# Side-chain changes in a nanobody against a Butyrivibrio cyclo-ligase

The starting design was a 119-residue nanobody, modelled with its CDR3 against a helical stretch of 5-formyltetrahydrofolate cyclo-ligase from Butyrivibrio and all three CDRs reaching the target's C-terminal segment. Every structure and binding effect described here was computed, not measured.

Target: MNIDKTTIRKKIIEKRDSLSKEEISKKSMSIKESLIETSEYSEAENVLIYASMRNEVITDGIIKDALSKGKNVFCPKVTDKKSRQMTFVKIENPDDFVKGYYGIREPLITDKSVICKDSGLNSLVVMPGVVFDRSRNRIGYGGGFYDTFLSDHSTFKKIALAFDCQLYEGSENGSSDEFPCELLDEHDVKPDKIITEFEII

Starting nanobody: EVQLVESGGGVVQPGGSLRLSCAASGFTLSSYLSYWYRQAAGIERELIASITRGGGTDYVDSVKGRFTISRDNSENTMYLQMNSLRAEDTGLYYCATKIRDGGVSEKVWGQGTLVTVSS

Predicted structure:
Amino acid sequence: MNIDKTTIRKKIIEKRDSLSKEEISKKSMSIKESLIETSEYSEAENVLIYASMRNEVITDGIIKDALSKGKNVFCPKVTDKKSRQMTFVKIENPDDFVKGYYGIREPLITDKSVICKDSGLNSLVVMPGVVFDRSRNRIGYGGGFYDTFLSDHSTFKKIALAFDCQLYEGSENGSSDEFPCELLDEHDVKPDKIITEFEII
Amino acid sequence: EVQLVESGGGVVQPGGSLRLSCAASGFTLSSYLSYWYRQAAGIERELIASITRGGGTDYVDSVKGRFTISRDNSENTMYLQMNSLRAEDTGLYYCATKIRDGGVSEKVWGQGTLVTVSS
């Protein structure tokens, strides 16, 4: 059995892709409810949140809720793929997206665009991932964009959204619910919490 | 049958203390995310505290430092220790647990216990 990141990503993506649109919608509504009930979300003045695509946890309801509560909402735009750079651009309306690279929804950047900068404001990053373990280790899509961004923004609160099927399952005979240490990279950023449709880790 | 039953409510003077209990039956309380809510007259029910499967706790600002959520797994019971009570803490207190139902989770609610803070 091959236990590398690529094999684990493939396996989990297949599990997630087996969820129906109805299941994704119901599970995402439960995740939204739990996120909104956290102190990190309640206290956040800035919400930096991914625009969900395909079979990810749907973020559209969270974006709408944050905007309706007067929070500053920022969504990512890749600025340099080679150096793994992205920036977070403020949106004013849930519909402020264009189709970007590979169909990813990205904010339209204009000369009036506001970029999220370090400020004195409480900032929460709501981030995706492919696989998580119960120690909050994360395997992302392989680009390292969040790890790069958060290395420069260590004071931001970090909450990851995932379906329960994206949690790593250890051996049934009492093995740890943690990734094997070979898969861990000291530069990988851990979220402060992981929210699934069933729990907060 | 899944059930939550609150107890420990009553009348107390400002500055006083109460401990609320939430006894669970039909499921293992420590396996799930649990909450305390309160509802004052004419106001929507508000979340005040939560406790995760792993024992992590969270509180709203209005109760931080005064209220403590905890759990006794041997008694399958959750508690809310309320200290330094104020008149605005008056209300009906509910416990809730987010349990699995049909591939998602759903809150199961208790019936509530009344807390009155008055001179």

Numbering is sequential along each chain and follows no antibody scheme. In CDR3, K98 hydrogen-bonded to target S30 and S34, R100 paired with target D164, and V104 rested against target K26 and K27. Binder L33 and T52 leaned on target I200, while D58 in CDR2 met target S39 and K193. The framework took part too, with Y37 and L47 at target E37 and K64 paired with target E43. Each candidate was a single mutation of the best design so far, called the parent sequence.

Candidate 1. Variant Y35Q behaved as a severely compromised binder in the prediction. This CDR1 tyrosine had only grazed target S34 and E37, yet with glutamine no reliable complex emerged. Such light contacts do not explain the loss, though the ring may have supported the nanobody's own binding surface.

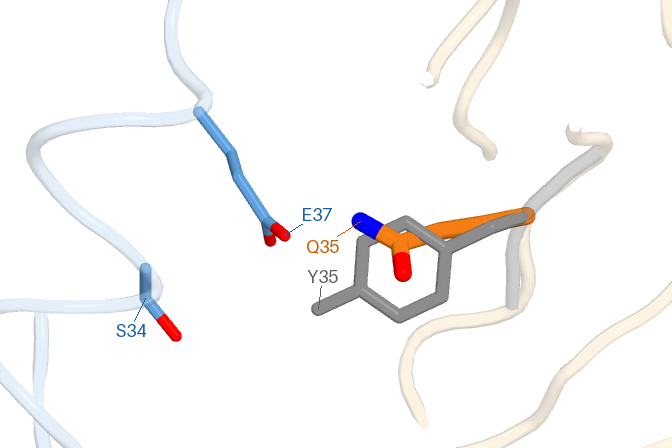
Y35Q laid onto the parent's pose near target S34 and E37, with the old side chain gray, the new one orange and target residues blue. Only one of the repeated predictions is pictured each time, with dashes for its possible hydrogen bonds; some don't hold up in repeat predictions, and the text doesn't count them.

Candidate 2. Here's what R100W did to this binder: it sharply lowered predicted affinity. The CDR3 arginine had formed a salt bridge with target D164 while lying against F198. Tryptophan offers a broad packing surface but no positive charge, which may be why the variant could not be placed with confidence.

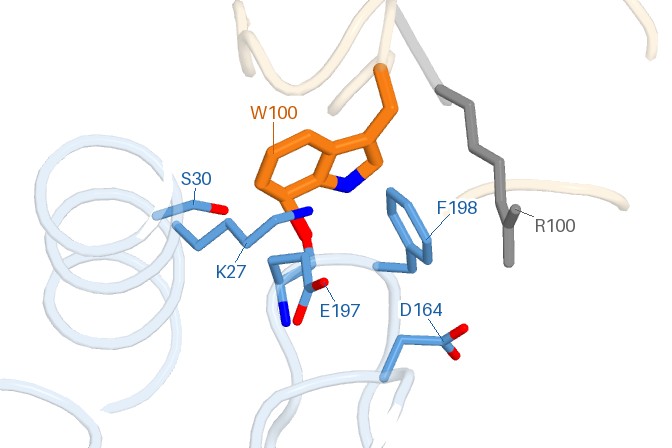
R100W beside target K27, S30, D164, E197 and F198.

Candidate 3. The modelled grip of the D58G variant loosened drastically. The aspartate had hydrogen-bonded to the side chain and backbone of target S39 and paired with K193, despite the like charge of E40 nearby. Glycine has no side chain to do that work, and the nanobody found no convincing position.

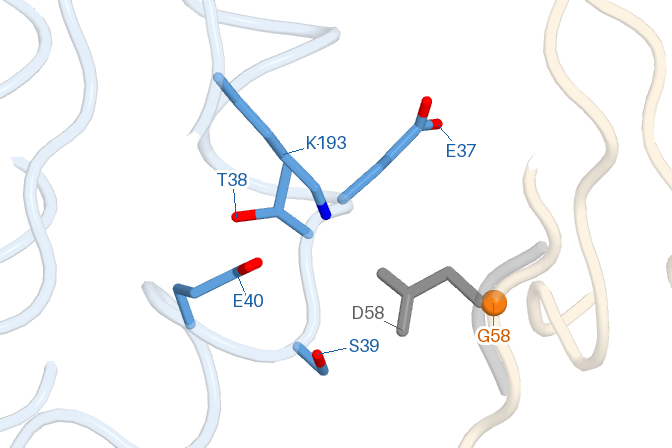
D58G laid onto the parent's pose near target S39, E40 and K193.

Candidate 4. In the G103S variant, predicted recognition of the target was better. Glycine and serine made the same backbone hydrogen bond to target K27, so the contacts do not account for the gain. Serine's more restricted backbone may have steadied CDR3. G103S entered the parent sequence.

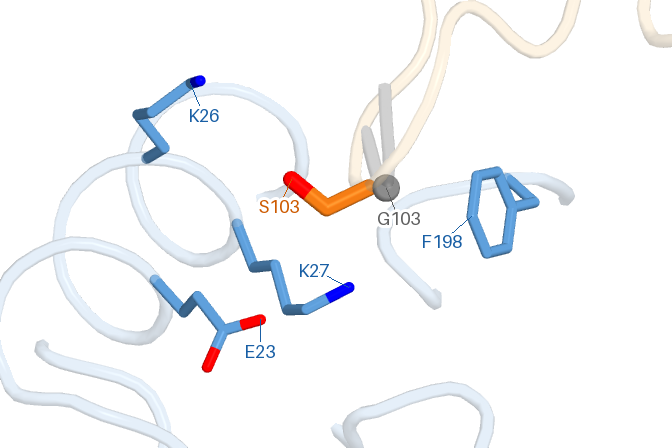
G103S with target E23, K26, K27 and F198.

Candidate 5. Variant R53H was predicted to be a weaker binder. The CDR2 arginine had formed a salt bridge with target E199, although it also sat near the positive R134. Histidine, shorter and mostly neutral, only brushed E199, suggesting that arginine's reach or charge was useful here.

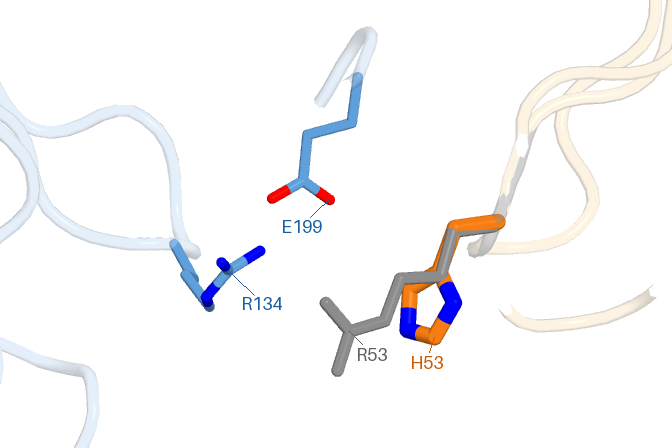
R53H near target R134 and E199.

Candidate 6. The K98H mutation greatly lowered computed affinity. Lysine had reached from CDR3 to hydrogen-bond with target S34 and the backbone of S30. A short, rigid histidine probably could not span that distance, and the variant had no well-defined binding mode.

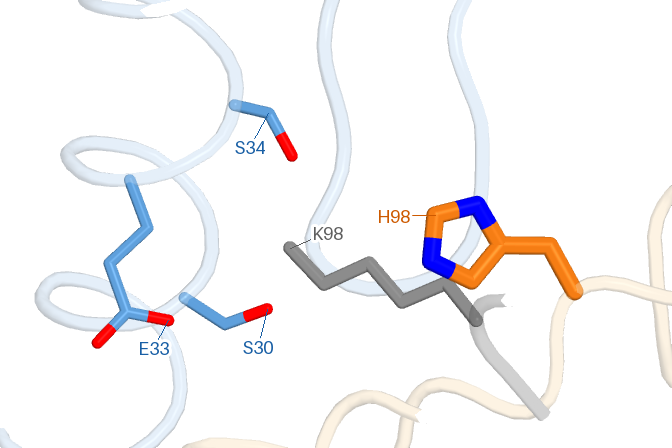
K98H alongside target S30, E33 and S34.

Candidate 7. With D58Q, the nanobody's predicted hold became far looser. Aspartate's bonds to target S39 and K193 gave way to a complex too uncertain to interpret. Glutamine can still hydrogen-bond, but it is longer and uncharged, and either difference could have spoiled the fit.

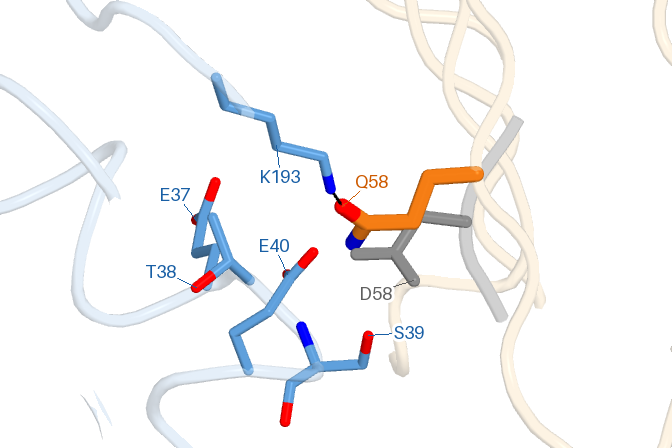
D58Q with target E37, T38, S39, E40 and K193.

Candidate 8. In the T52I variant, modelled recognition was intact, about level with the parent sequence. Isoleucine kept threonine's contact with target I200 and extended it to I201. Elsewhere, binder S105 gained a backbone-to-backbone hydrogen bond with target E197, while binder R53 lost its salt bridge to E199. With no net benefit, T52 stayed.

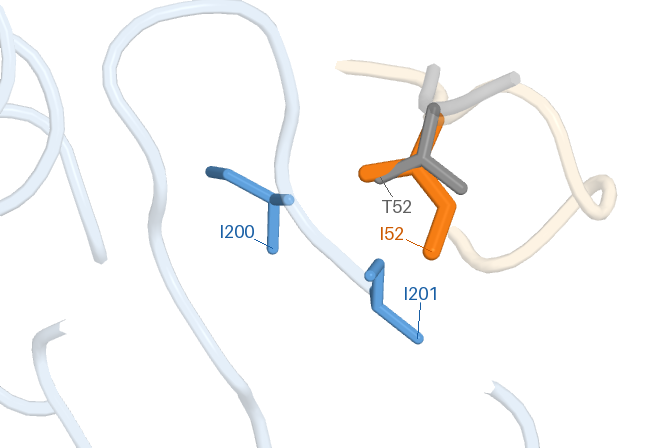
T52I next to target I200 and I201.

Candidate 9. Variant R100I came out of the modelling as a much poorer binder. Where arginine had engaged target D164 and F198, isoleucine yielded no trustworthy arrangement. Together with the tryptophan result, this suggested that hydrophobic surface alone could not replace a long, positively charged side chain.

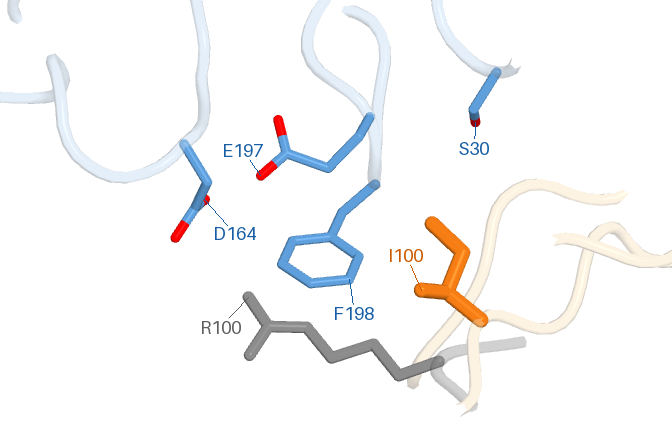
R100I among target S30, D164, E197 and F198.

Candidate 10. Here's what S105L did: it lowered expected affinity. The CDR3 serine had hydrogen-bonded to the backbone of target E197, whereas leucine lay against E197 and F198. Target E37 also gained packing from binder Y35 and a salt bridge from binder K98. The added contacts did not help, perhaps because leucine's bulk sat awkwardly in the loop.

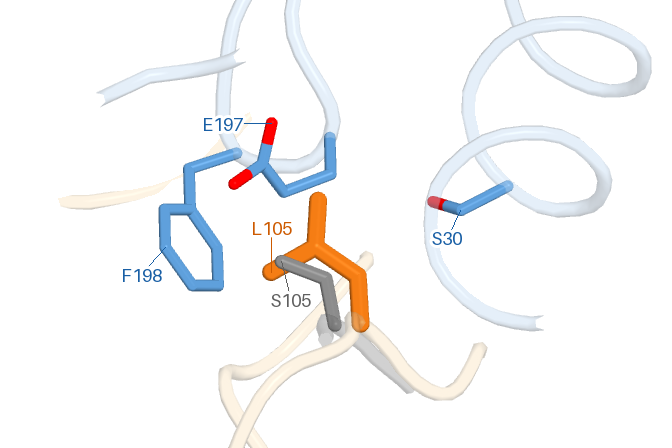
S105L near target S30, E197 and F198.

Candidate 11. The predicted grip of the V104Y variant tightened. Valine had touched target K26 and K27, and tyrosine kept both while reaching along the helix to E23. Its ring plausibly suited the hydrocarbon stems of these charged residues. Binder K98 and S105 also settled against target F198, and S105 hydrogen-bonded to target S30. V104Y joined G103S in the parent sequence.

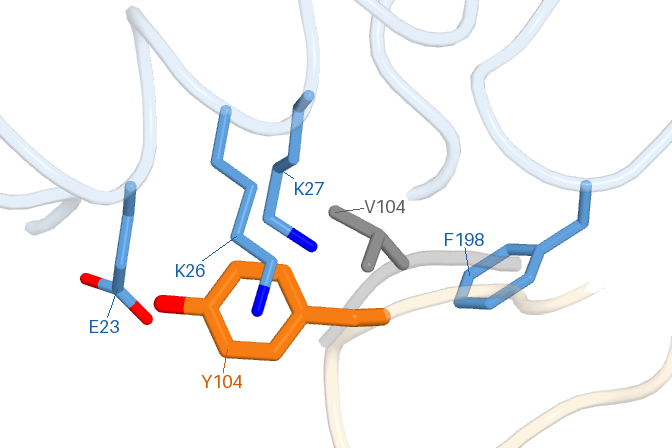
V104Y with target E23, K26, K27 and F198.

Candidate 12. In the D58N variant, computed recognition was far poorer. Asparagine merely skimmed target T38, S39, E40 and K193, without aspartate's hydrogen bonds or salt bridge. Binder K98 also came away from target F198, and binder Y104 from K27. Because asparagine nearly matches aspartate in size, the missing negative charge was the likeliest cause.

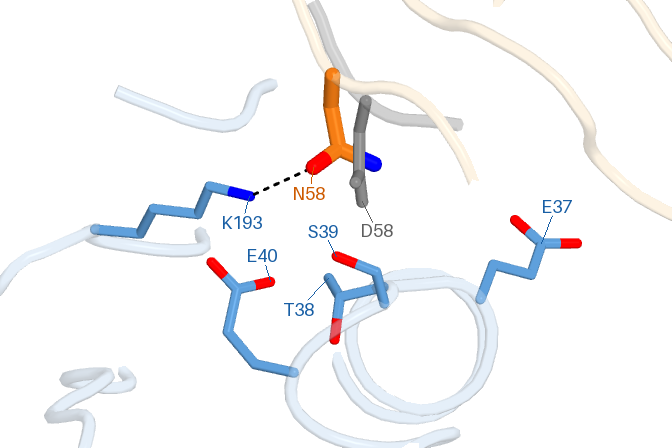
D58N beside target T38, S39, E40 and K193.

Candidate 13. Variant T52L behaved as a badly weakened binder in the model. Leucine still met target I200, as threonine had, but binder K98 lost its packing against target F198. Threonine and the tolerated isoleucine both branch at the beta carbon, whereas leucine branches farther out, so shape near the backbone may have mattered.

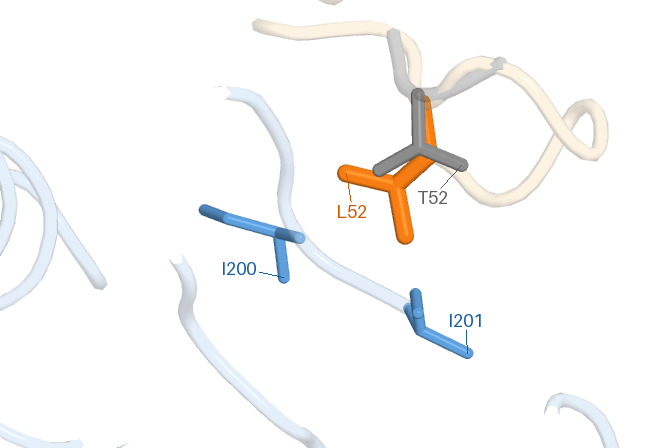
T52L alongside target I200 and I201.

Candidate 14. The G102T mutation cut predicted affinity steeply. This CDR3 glycine had lightly touched target F198, and threonine made no lasting target contact. Binder K98 and Y104 lost their packing against target F198 and K27, respectively, while binder R100 came near the like-charged target R134. A branched residue may have distorted a turn that relied on glycine's flexibility.

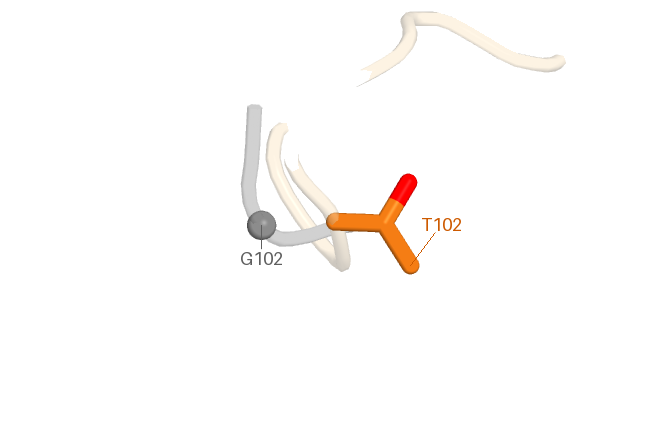
G102T, with no target residue close enough to be drawn.

Candidate 15. The modelled grip of the Y104F variant neither tightened nor loosened appreciably. Phenylalanine covered target E23, K26 and K27 just as tyrosine had, implying that the ring did the work and the hydroxyl added little. The parent sequence kept Y104.

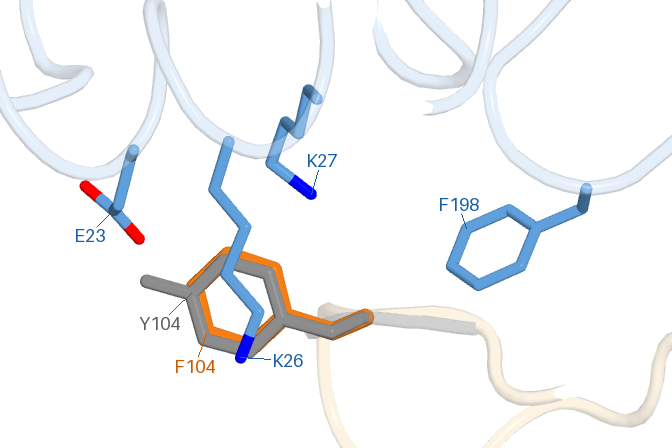
Y104F near target E23, K26, K27 and F198.

Candidate 16. In the S105P variant, predicted recognition improved. Proline gave up serine's hydrogen bonds to target S30 and the E197 backbone, and nestled against E197 and F198. The gain came even though salt bridges from binder R53 to target E199 and from binder K107 to target E37 disappeared. Unlike leucine, proline is compact and restrains the backbone, which may have held CDR3 in a suitable shape. S105P was carried forward.

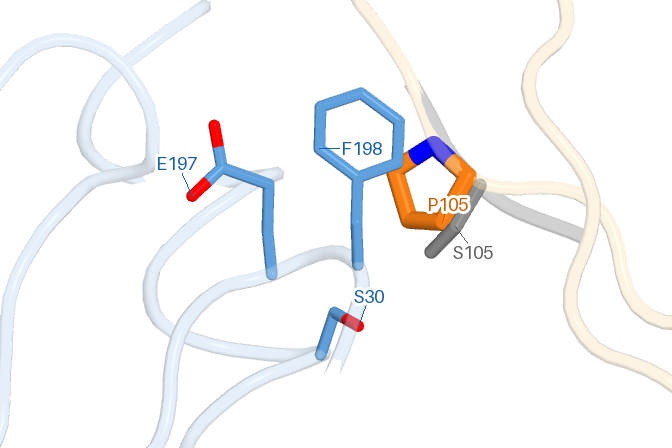
S105P with target S30, E197 and F198.

Candidate 17. Variant R53Y was predicted to be a far weaker binder. Arginine now had no salt bridge to target E199 and remained near the like-charged R134, yet replacing it left no dependable complex. Those contacts do not explain the result, and they caution against blaming the earlier histidine loss on the salt bridge alone.

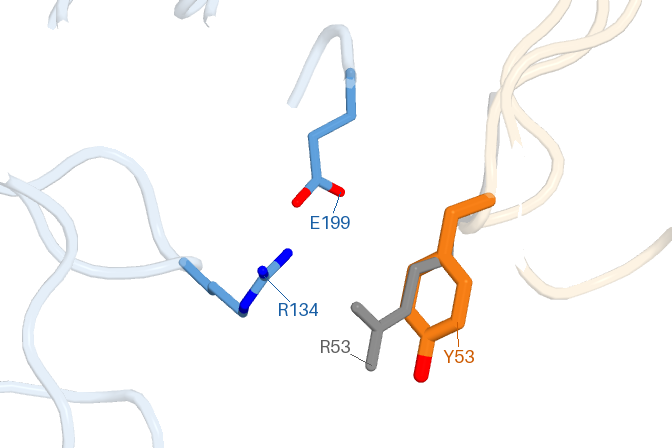
R53Y beside target R134 and E199.

The best design overall was candidate 16, combining G103S, V104Y and S105P. It was predicted to bind far better than the starting nanobody, and its interface was modelled with confidence.

Final nanobody: EVQLVESGGGVVQPGGSLRLSCAASGFTLSSYLSYWYRQAAGIERELIASITRGGGTDYVDSVKGRFTISRDNSENTMYLQMNSLRAEDTGLYYCATKIRDGSYPEKVWGQGTLVTVSS

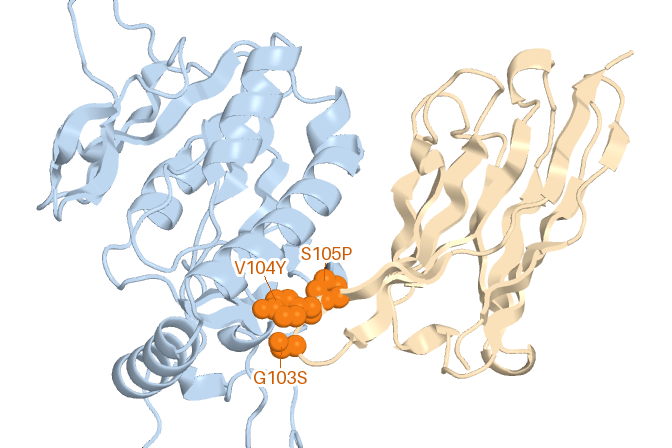
The whole final complex, with the target pale blue, the binder pale orange and side chains that differ from the start as orange spheres.

For this target, the predictions favored a binder with three polar anchors: a negatively charged D58 for target S39 and K193, a long K98 for target S30 and S34, and a positively charged R100 for target D164 and F198. In CDR3 they also preferred serine over glycine at 103, an aromatic ring at 104 across target E23, K26 and K27, and proline at 105 against target E197 and F198. Beside target I200, binder position 52 accepted beta-branched threonine or isoleucine.

The predictions argued against neutral replacements for the anchors, even one as similar as asparagine at 58, and against leucine at 52 or 105. They also favored keeping binder Y35, R53 and G102, where every substitution tried was costly despite sparse contact with the target.